The target is a PIN domain-containing protein from Oceanospirillales: MSGSYLLDTNVFINAIRHQLQLPAAHYVYSVITELELLGFPGLASEEEHAIQMVLGQLTRVDLDPQVRAETIRVRRSSHMKLPDSIICASALVTAATLVTDDARLAQKYVGDVISLDALLNRD

The starting design is a minibinder of 73 residues: QPPGSIPFYEVLFPDFSREETKELYKEVEEAEEEEEENDDDDDDDDDDSDAENRRWWRIFLRVMRLYRERKRQ

A model of the two together, with the target as the first chain:
């Protein structure tokens, strides 16, 4: 099982904002992140295409039955908002390390979690 | 080819160097500050982090539009 990393939405935005180069690894993202980035009001089709090209370098974790079941378990065991619970469930189902700078999410997540800075300093 | 590091900016801004892209961000950020549609408004509609995410995403989209205008010269 290779070390996969799931980027939450804030980490994705910060990686773009700061022009970061992520280390070589397998990266996944939740359908929630896709919806948040593409659901921005006034998005032009050229912008959508560019964002989709970036996302195409990663692997999307869909809301299939396994992720839905895990989301239900996470919500029952934590006081997370629904989008966060889907992100956490996506990370659990894919056995990915969650990458987030949201300390509250990091405290509530029961699997492996690191900050963006820790990801960037990984060897 | 094996997956290497992922430099998102090369996918988004292939005709510009990293420094040229930084200049675009500076230009847009200064323009956003002058227009005073700033997010100092306190905020908290739902969650401070969501508002900041939306602000930076708006800035990024504006940068992409500026990039498209300048690369077509």
């Amino acid at each position: 099982m290779s070390g996969s990393y799931l980027l939450d939405t804030n980490v994705f935005i910060n990686a773009i904002r700061h022009q970061l180069q992520l280390p070589a690894a397998h990266y996944v993202y939740s359908v929630i992140t896709e919806l948040e980035l593409l659901g921005f009001p006034g998005l032009a089709s050229e912008e959508e295409h560019a964002i989709q090209m970036v996302l195409g370098q990663l692997t999307r974790v869909d809301l299939d039955p396994q992720v839905r079941a895990e989301t239900i378990r996470v919500r029952r065991s934590s006081h997370m908002k629904l989008p966060d619970s889907i992100i956490c469930a996506s990370a659990l189902v894919t056995a990915a390390t969650l990458v987030t700078d949201d300390a509250r999410l990091a405290q509530k997540y029961v699997g492996d979690v690191i900050s963006l800075d820790a990801l960037l300093n990984r060897d | 080819q094996p997956p290497g590091s992922i430099p998102f900016y090369e996918v988004l801004f292939p005709d510009f160097s990293r420094e040229e892209t930084k200049e675009l961000y500076k230009e847009v950020e200064e323009a956003e500050e002058e227009e005073e549609e700033n997010d100092d408004d306190d905020d908290d509609d739902d969650d401070d982090s969501d508002a900041e995410n939306r602000r930076w995403w708006r800035i990024f989209l504006r940068v992409m539009r500026l990039y498209r205008e300048r690369k077509r010269q």

The site is a largely helical surface of the target, where nonpolar side chains such as Ile13, Ile16, Leu37, Ile51 and Val54 lie among the charged Arg17, Glu36 and Glu47, beside a loop running through Gln19 and Leu22. The binder meets it mainly with its first and third helices. All structures and outcomes here are computed predictions, not measurements. Each trial is compared with the template, the best design up to that point.

The first trial puts leucine in place of Ile6, in the binder's opening loop, which lies against target Tyr27 and forms a backbone hydrogen bond with target Leu22. The ranking is essentially unchanged, and the template stays. Leucine keeps both contacts and also packs against target Leu22, Gln57 and Leu58, so extra contact does not necessarily bring a predicted gain.

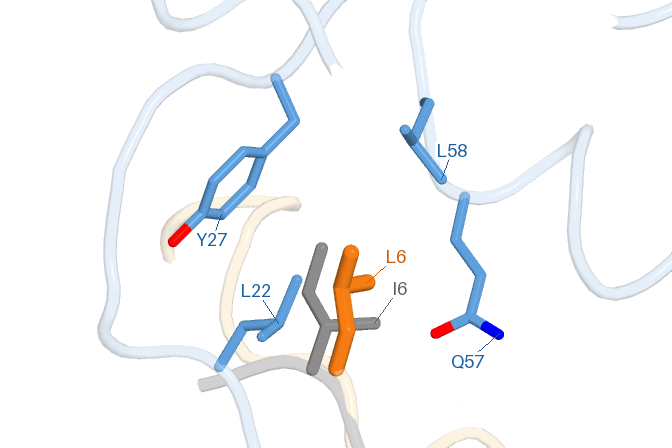
Leucine in place of Ile6 near target Leu22, Tyr27, Gln57 and Leu58, with the old side chain gray, the new one orange and the target's residues blue. In every panel, a dashed line is a polar contact in that particular model; only those that persist from model to model count as bonds in the text.

Next comes alanine in place of Phe8, whose ring projects from the binder's first helix among target Phe12, Ala15, Ile16, Leu22, Val54 and Leu58. The calculation strongly disfavors it. No reliable binding pose emerges, probably because a methyl group leaves this hydrophobic pocket nearly empty.

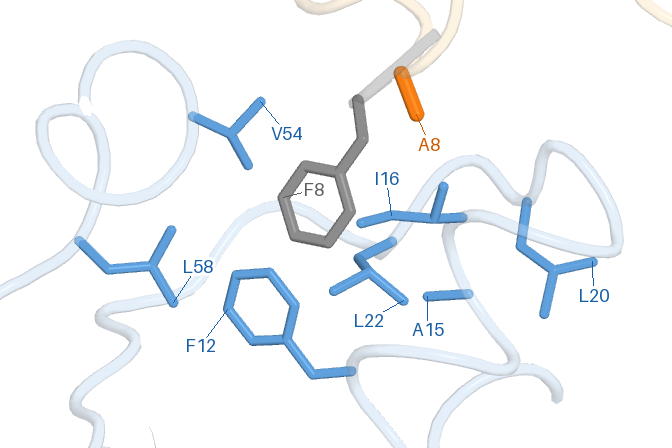
Alanine in place of Phe8, laid onto the earlier design's pose, among target Phe12, Ile16, Leu22 and Val54.

Trial 3 alters the binder's third helix, with arginine in place of Asn53, which touches target Asn10 and Ile13, and glycine in place of Trp56, which rests on target Arg17. Predicted affinity holds about level, and neither replacement is kept. The arginine gains a hydrogen bond to target Asn10 and a salt bridge to target Glu36, while glycine makes little contact. A gain may be offsetting a loss, or both positions may be tolerant.

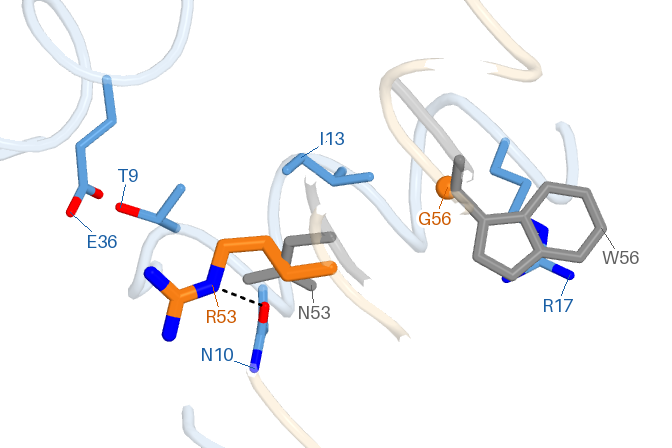
Arginine in place of Asn53 and glycine in place of Trp56, with target Asn10, Ile13, Arg17 and Glu36.

Trial 4 combines serine in place of Gly4, a loop residue grazing target Ala24, with arginine in place of Phe60, which packs from the third helix onto target Ile16 and Ile51. The variant ranks far lower. It has no dependable pose. Forcing a charge against two isoleucines is the likelier cause, although the serine is not tested separately.

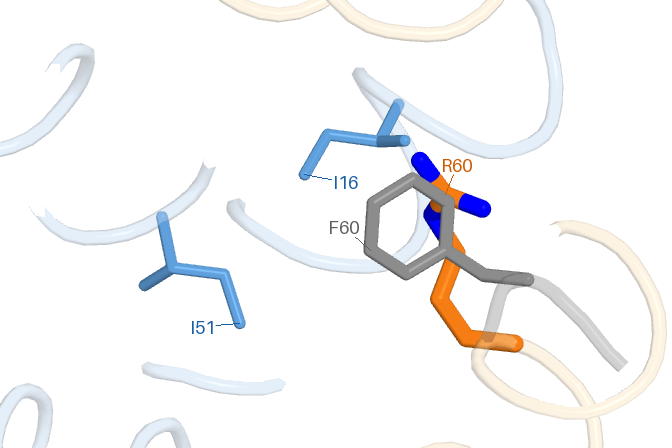
Arginine in place of Phe60, beside target Ile16 and Ile51.

In the binder's second helix, trial 5 puts valine in place of Thr21, which only brushes target Gln19. Predicted binding is much stronger, and this design becomes the template. Valine packs against Gln19. Elsewhere, binder Arg18 gains a hydrogen bond to the backbone of target His18, binder Tyr25 meets target Arg17, and binder Ser49 hydrogen-bonds to target Asp102. Exchanging a hydroxyl for a methyl group at nearly constant size may let the helix settle more closely against the target's loop.

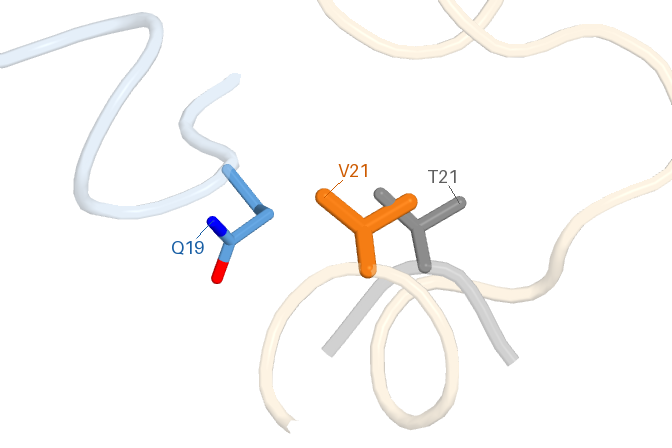
Valine in place of Thr21, next to target Gln19.

Trial 6 again puts leucine in place of Ile6, the binder's link to target Leu22 and Tyr27, now with lysine in place of Glu10, a first-helix residue just reaching target Gln21. Predicted affinity is higher, and both replacements join Val21 in the template. Leu6 trades the old contacts for a backbone hydrogen bond to target Gln57, and Lys10 has no lasting contact. Binder Glu29 gains a salt bridge to target Arg17, and binder Trp56 reaches target Ile13. Leucine alone was neutral on the earlier template, but that does not establish which replacement helps here.

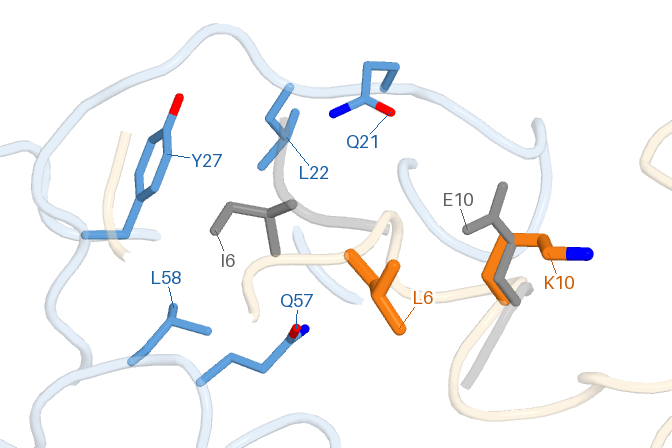
Leucine in place of Ile6 and lysine in place of Glu10, with target Gln21, Leu22, Tyr27 and Gln57.

Trial 7 tests glycine in place of Ser5, in slight contact with target Gln57, and methionine in place of Asn53, which packs on target Asn10 and Ile13. The pair ranks much lower. Methionine meets target Thr9 and Ile13 but not Asn10, the opening loop shifts back toward target Leu22, and binder Trp57 loses target Ile13. Either a more flexible loop or the loss of a polar group at position 53 could be responsible.

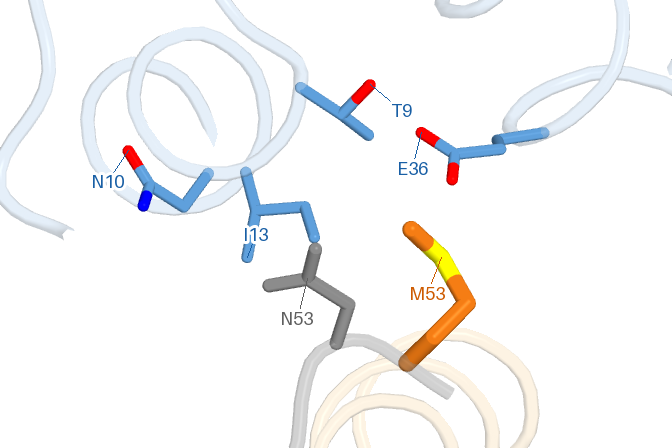
Methionine in place of Asn53, near target Thr9, Asn10, Ile13 and Glu36.

Trial 8 puts leucine in place of Phe8, whose pocket in this template also includes target Leu7. Predicted binding is weaker. Leucine still touches target Phe12, Ile16 and Val54, but no longer Leu7, Ala15, Leu22 or Leu58. The series phenylalanine, leucine, alanine suggests that the pocket rewards nonpolar bulk, with the cost growing as the side chain shrinks.

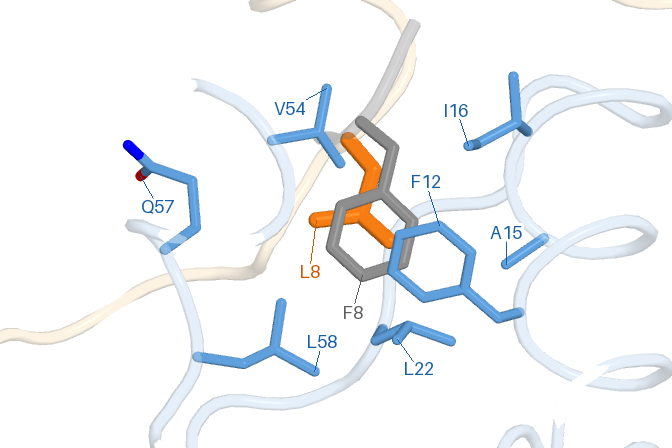
Leucine in place of Phe8, among target Phe12, Ile16, Leu22, Val54 and Leu58.

Trial 9 pairs leucine in place of Phe8, at the same pocket, with glutamate in place of Ala31, a second-helix residue without steady target contact. The calculation disfavors this combination too. Leucine makes the same reduced contacts and the glutamate stays clear of the target, so the underfilled pocket is probably explanation enough.

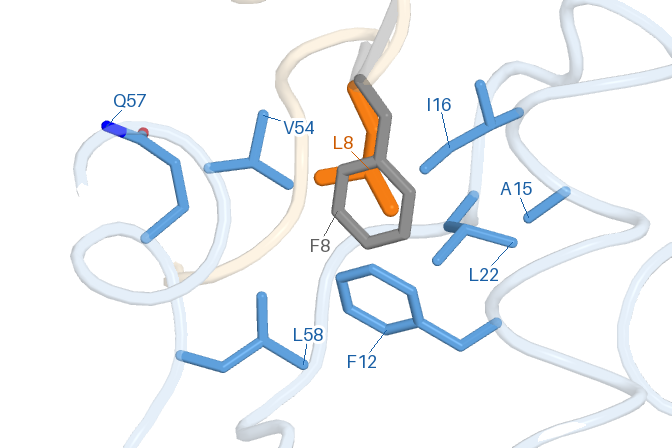
Leucine in place of Phe8 in the double variant, with target Phe12, Ile16 and Val54.

In the opening loop, trial 10 has leucine in place of Gln1, which skims target Ala24, and asparagine in place of Pro7, which lies against target Gln21. The ranking hardly moves, and the template is retained. Both new side chains touch the target only lightly, while binder Ser5 takes up Gln21 and binder Leu6 returns to target Leu22 and Tyr27. The loop appears to have more than one comparable arrangement.

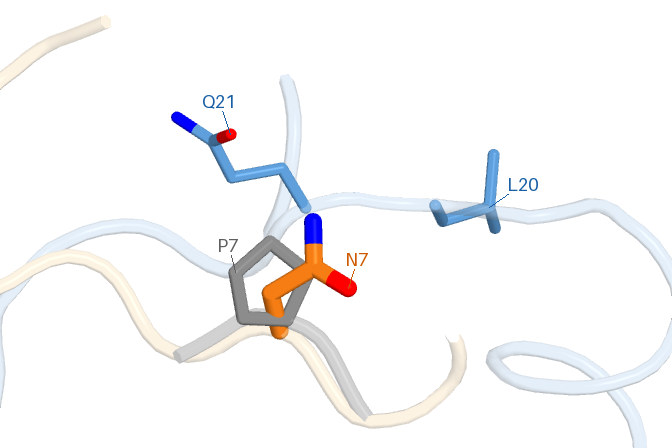
Asparagine in place of Pro7, beside target Leu20 and Gln21.

Trial 11 combines glycine in place of Ser5, lightly touching target Gln57, with alanine in place of Val28, which has no steady target contact from the second helix. Predicted affinity is far lower. The loop shifts as in trial 7, binder Ser49 loses target Asp102, and binder Leu61 loses target Leu43. Glycine is common to both variants and so is suspect, but it is never tested alone, and the alanine could affect the binder's own packing.

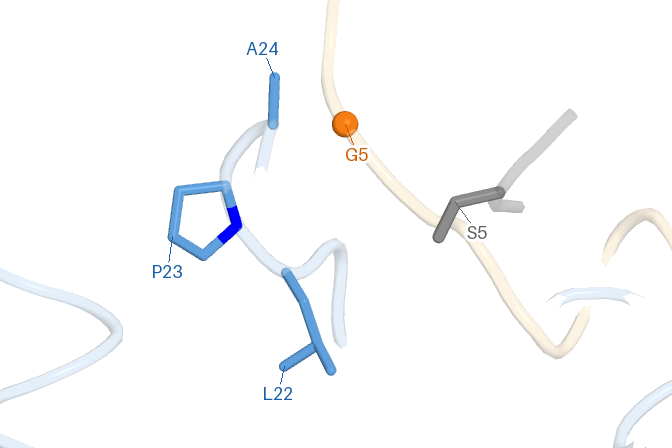
Glycine in place of Ser5, with the old binder laid onto the new pose, near target Leu22, Pro23 and Ala24.

Trial 12 puts valine in place of Leu12, which packs from the first helix against target Ile16, Ala50 and Val54. This design ranks far below the template. Valine scarcely reaches those residues, and the hydrogen bonds to target His18 and Asp102 disappear. Hydrophobicity alone seems insufficient: valine is shorter than leucine, and its branching next to the backbone suits a helix less well.

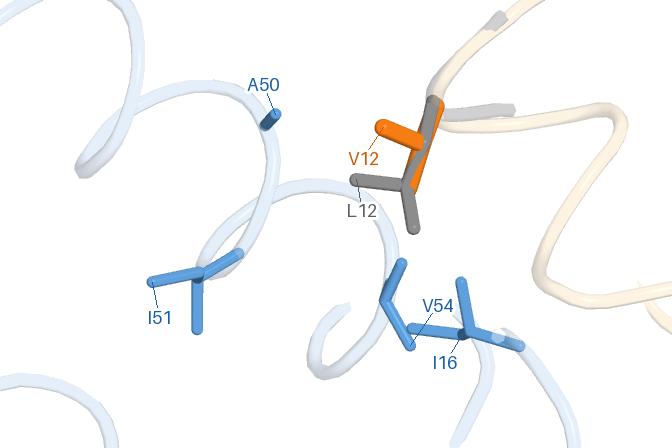
Valine in place of Leu12, facing target Ile16, Ala50, Ile51 and Val54.

Trial 13 introduces asparagine in place of Pro2, a loop residue with no regular target contact, and methionine in place of Tyr25, which packs from the second helix on target Arg17. Predicted binding weakens. Asparagine hydrogen-bonds to the backbone of target Gln57, methionine touches target Ile16 instead of Arg17, and binder Phe60 loses target Ile51. An aromatic ring may suit the arginine better, though the two effects cannot be separated.

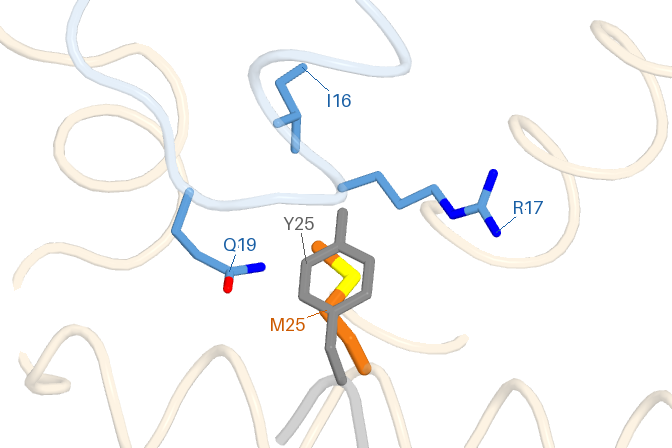
Methionine in place of Tyr25, with target Ile16, Arg17 and Gln19.

Trial 14 uses asparagine in place of both Tyr9, which rests on target Gln19, and Trp57. The tryptophan extends from the third helix across target Ile13, Ile16, Leu37, Phe40 and Ile51, and hydrogen-bonds to the Leu37 backbone. The calculation heavily disfavors the pair. Binder Asn9 still meets Gln19, but Asn57 keeps only Phe40. Uncovering so broad a nonpolar patch is a plausible main cause, though position 9 may contribute.

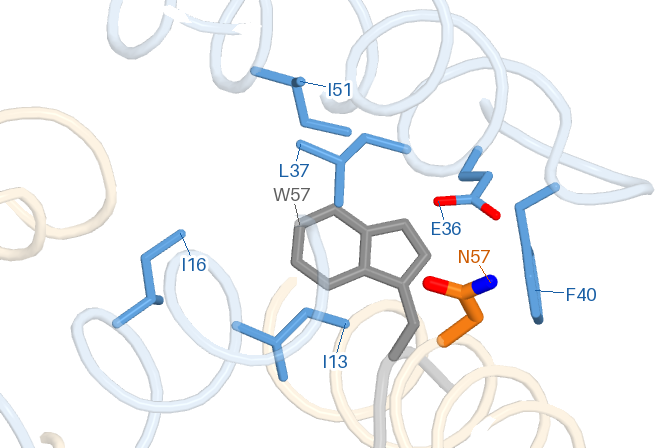
Asparagine in place of Trp57, near target Ile13, Ile16, Leu37, Phe40 and Ile51.

Trial 15 has serine in place of Tyr9, the first helix's contact with target Gln19, and leucine in place of Arg58, which lies on target Phe40. Predicted affinity drops steeply. Both contacts survive, and serine even adds a hydrogen bond to Gln19, so local contacts explain little. Binder Arg18 loses target His18, as in the previous trial, and binder Glu29 loses target Arg17. The tyrosine may help to position the second helix.

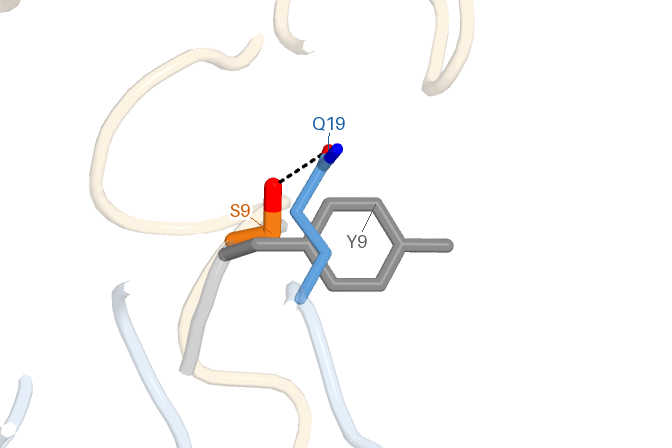
Serine in place of Tyr9, beside target Gln19.

Trial 16 alters the second helix, with asparagine in place of Arg18, which hydrogen-bonds to the backbone of target His18 and Gln19, and methionine in place of Glu29, the salt-bridge partner of target Arg17. The variant ranks lower. A backbone hydrogen bond to Gln19 remains, but the His18 bond and the salt bridge are gone. Either loss could matter, since asparagine lacks arginine's reach and methionine has no charge.

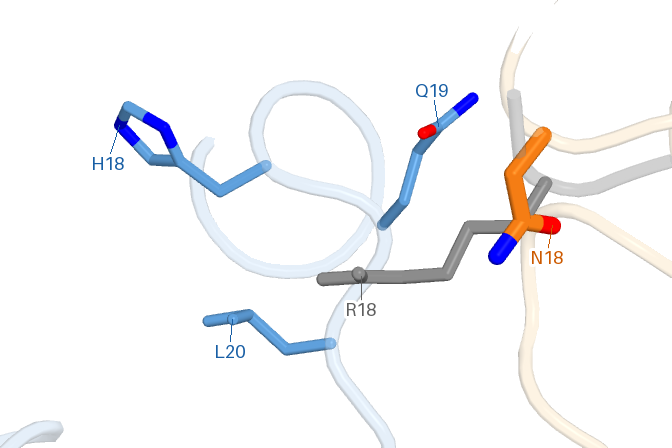
Asparagine in place of Arg18, with target His18, Gln19 and Leu20.

Trial 17 tries histidine in place of Leu6, whose backbone bonds to target Gln57, and threonine in place of Lys22, a second-helix residue at the fringe of target Gln19. Predicted affinity is lower. Histidine adds a hydrogen bond to Gln57 and threonine one to Gln19, while binder Trp56 loses target Ile13. The contacts give no clear reason, though exposed hydrogen bonds often gain little because they replace bonds to water.

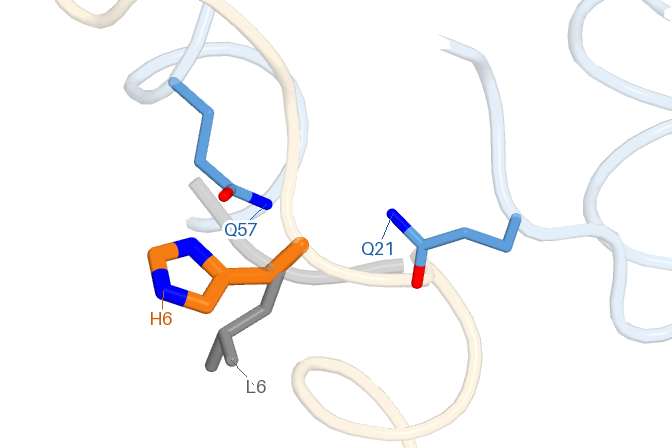
Histidine in place of Leu6, near target Gln21 and Gln57.

Trial 18 puts lysine in place of Leu12, on target Ile16, Ala50 and Val54, and alanine in place of Asp50, a third-helix residue close to the like charge of target Glu36. The calculation strongly disfavors the result. No trustworthy pose is found. A charge on the nonpolar patch probably outweighs any relief of repulsion, although neither replacement is isolated.

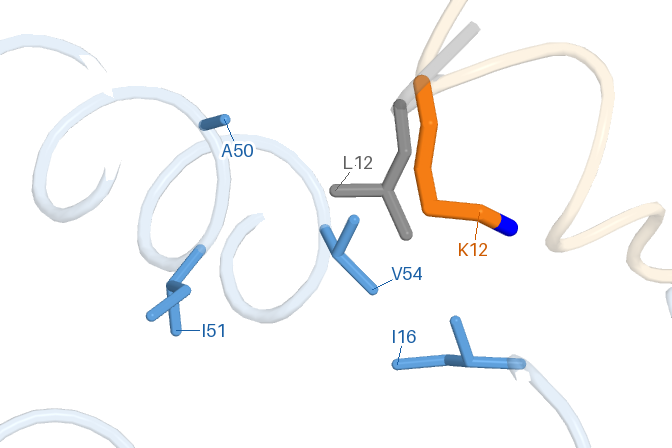
Lysine in place of Leu12, facing target Ile16, Ala50, Ile51 and Val54.

The best design overall is the template from trial 6, carrying Leu6, Lys10 and Val21. It ranks far higher than the starting design, and its interface is predicted with confidence.

Its sequence is: QPPGSLPFYKVLFPDFSREEVKELYKEVEEAEEEEEENDDDDDDDDDDSDAENRRWWRIFLRVMRLYRERKRQ

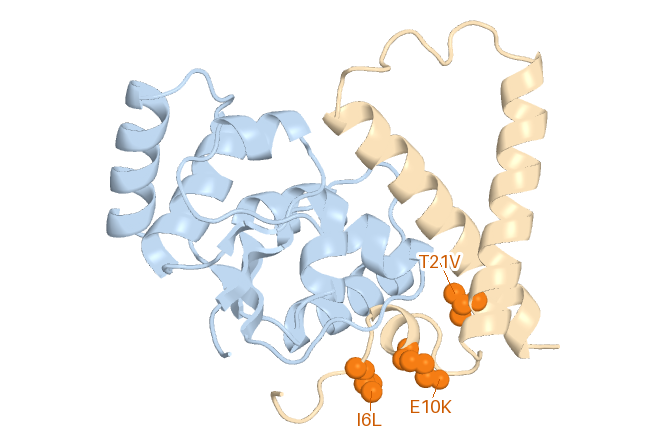
The final complex, with the target pale blue, the binder pale orange and the side chains that differ from the start shown as orange spheres.

For this target, the predictions favor full coverage of the nonpolar surface around its Ile16. The clearest preferences in the binder are a large aromatic side chain at position 8, a leucine's reach at position 12, and valine over threonine at position 21, against target Gln19. Binder Trp57 and Phe60 appear to complete the hydrophobic core of the interface, though they are replaced only in pairs with other residues.

Around that core, on similarly paired evidence, the predictions favor keeping binder Tyr9 and Arg18 against the target's Gln19 loop, and binder Tyr25 and Glu29 against target Arg17. Binder Arg65 and Arg68 form salt bridges with target Glu47 but are untested. The calculation disfavors variants that shrink the core side chains, bring charge onto the nonpolar patch or carry glycine at binder position 5, and extra hydrogen bonds at the rim do not by themselves signal stronger predicted binding.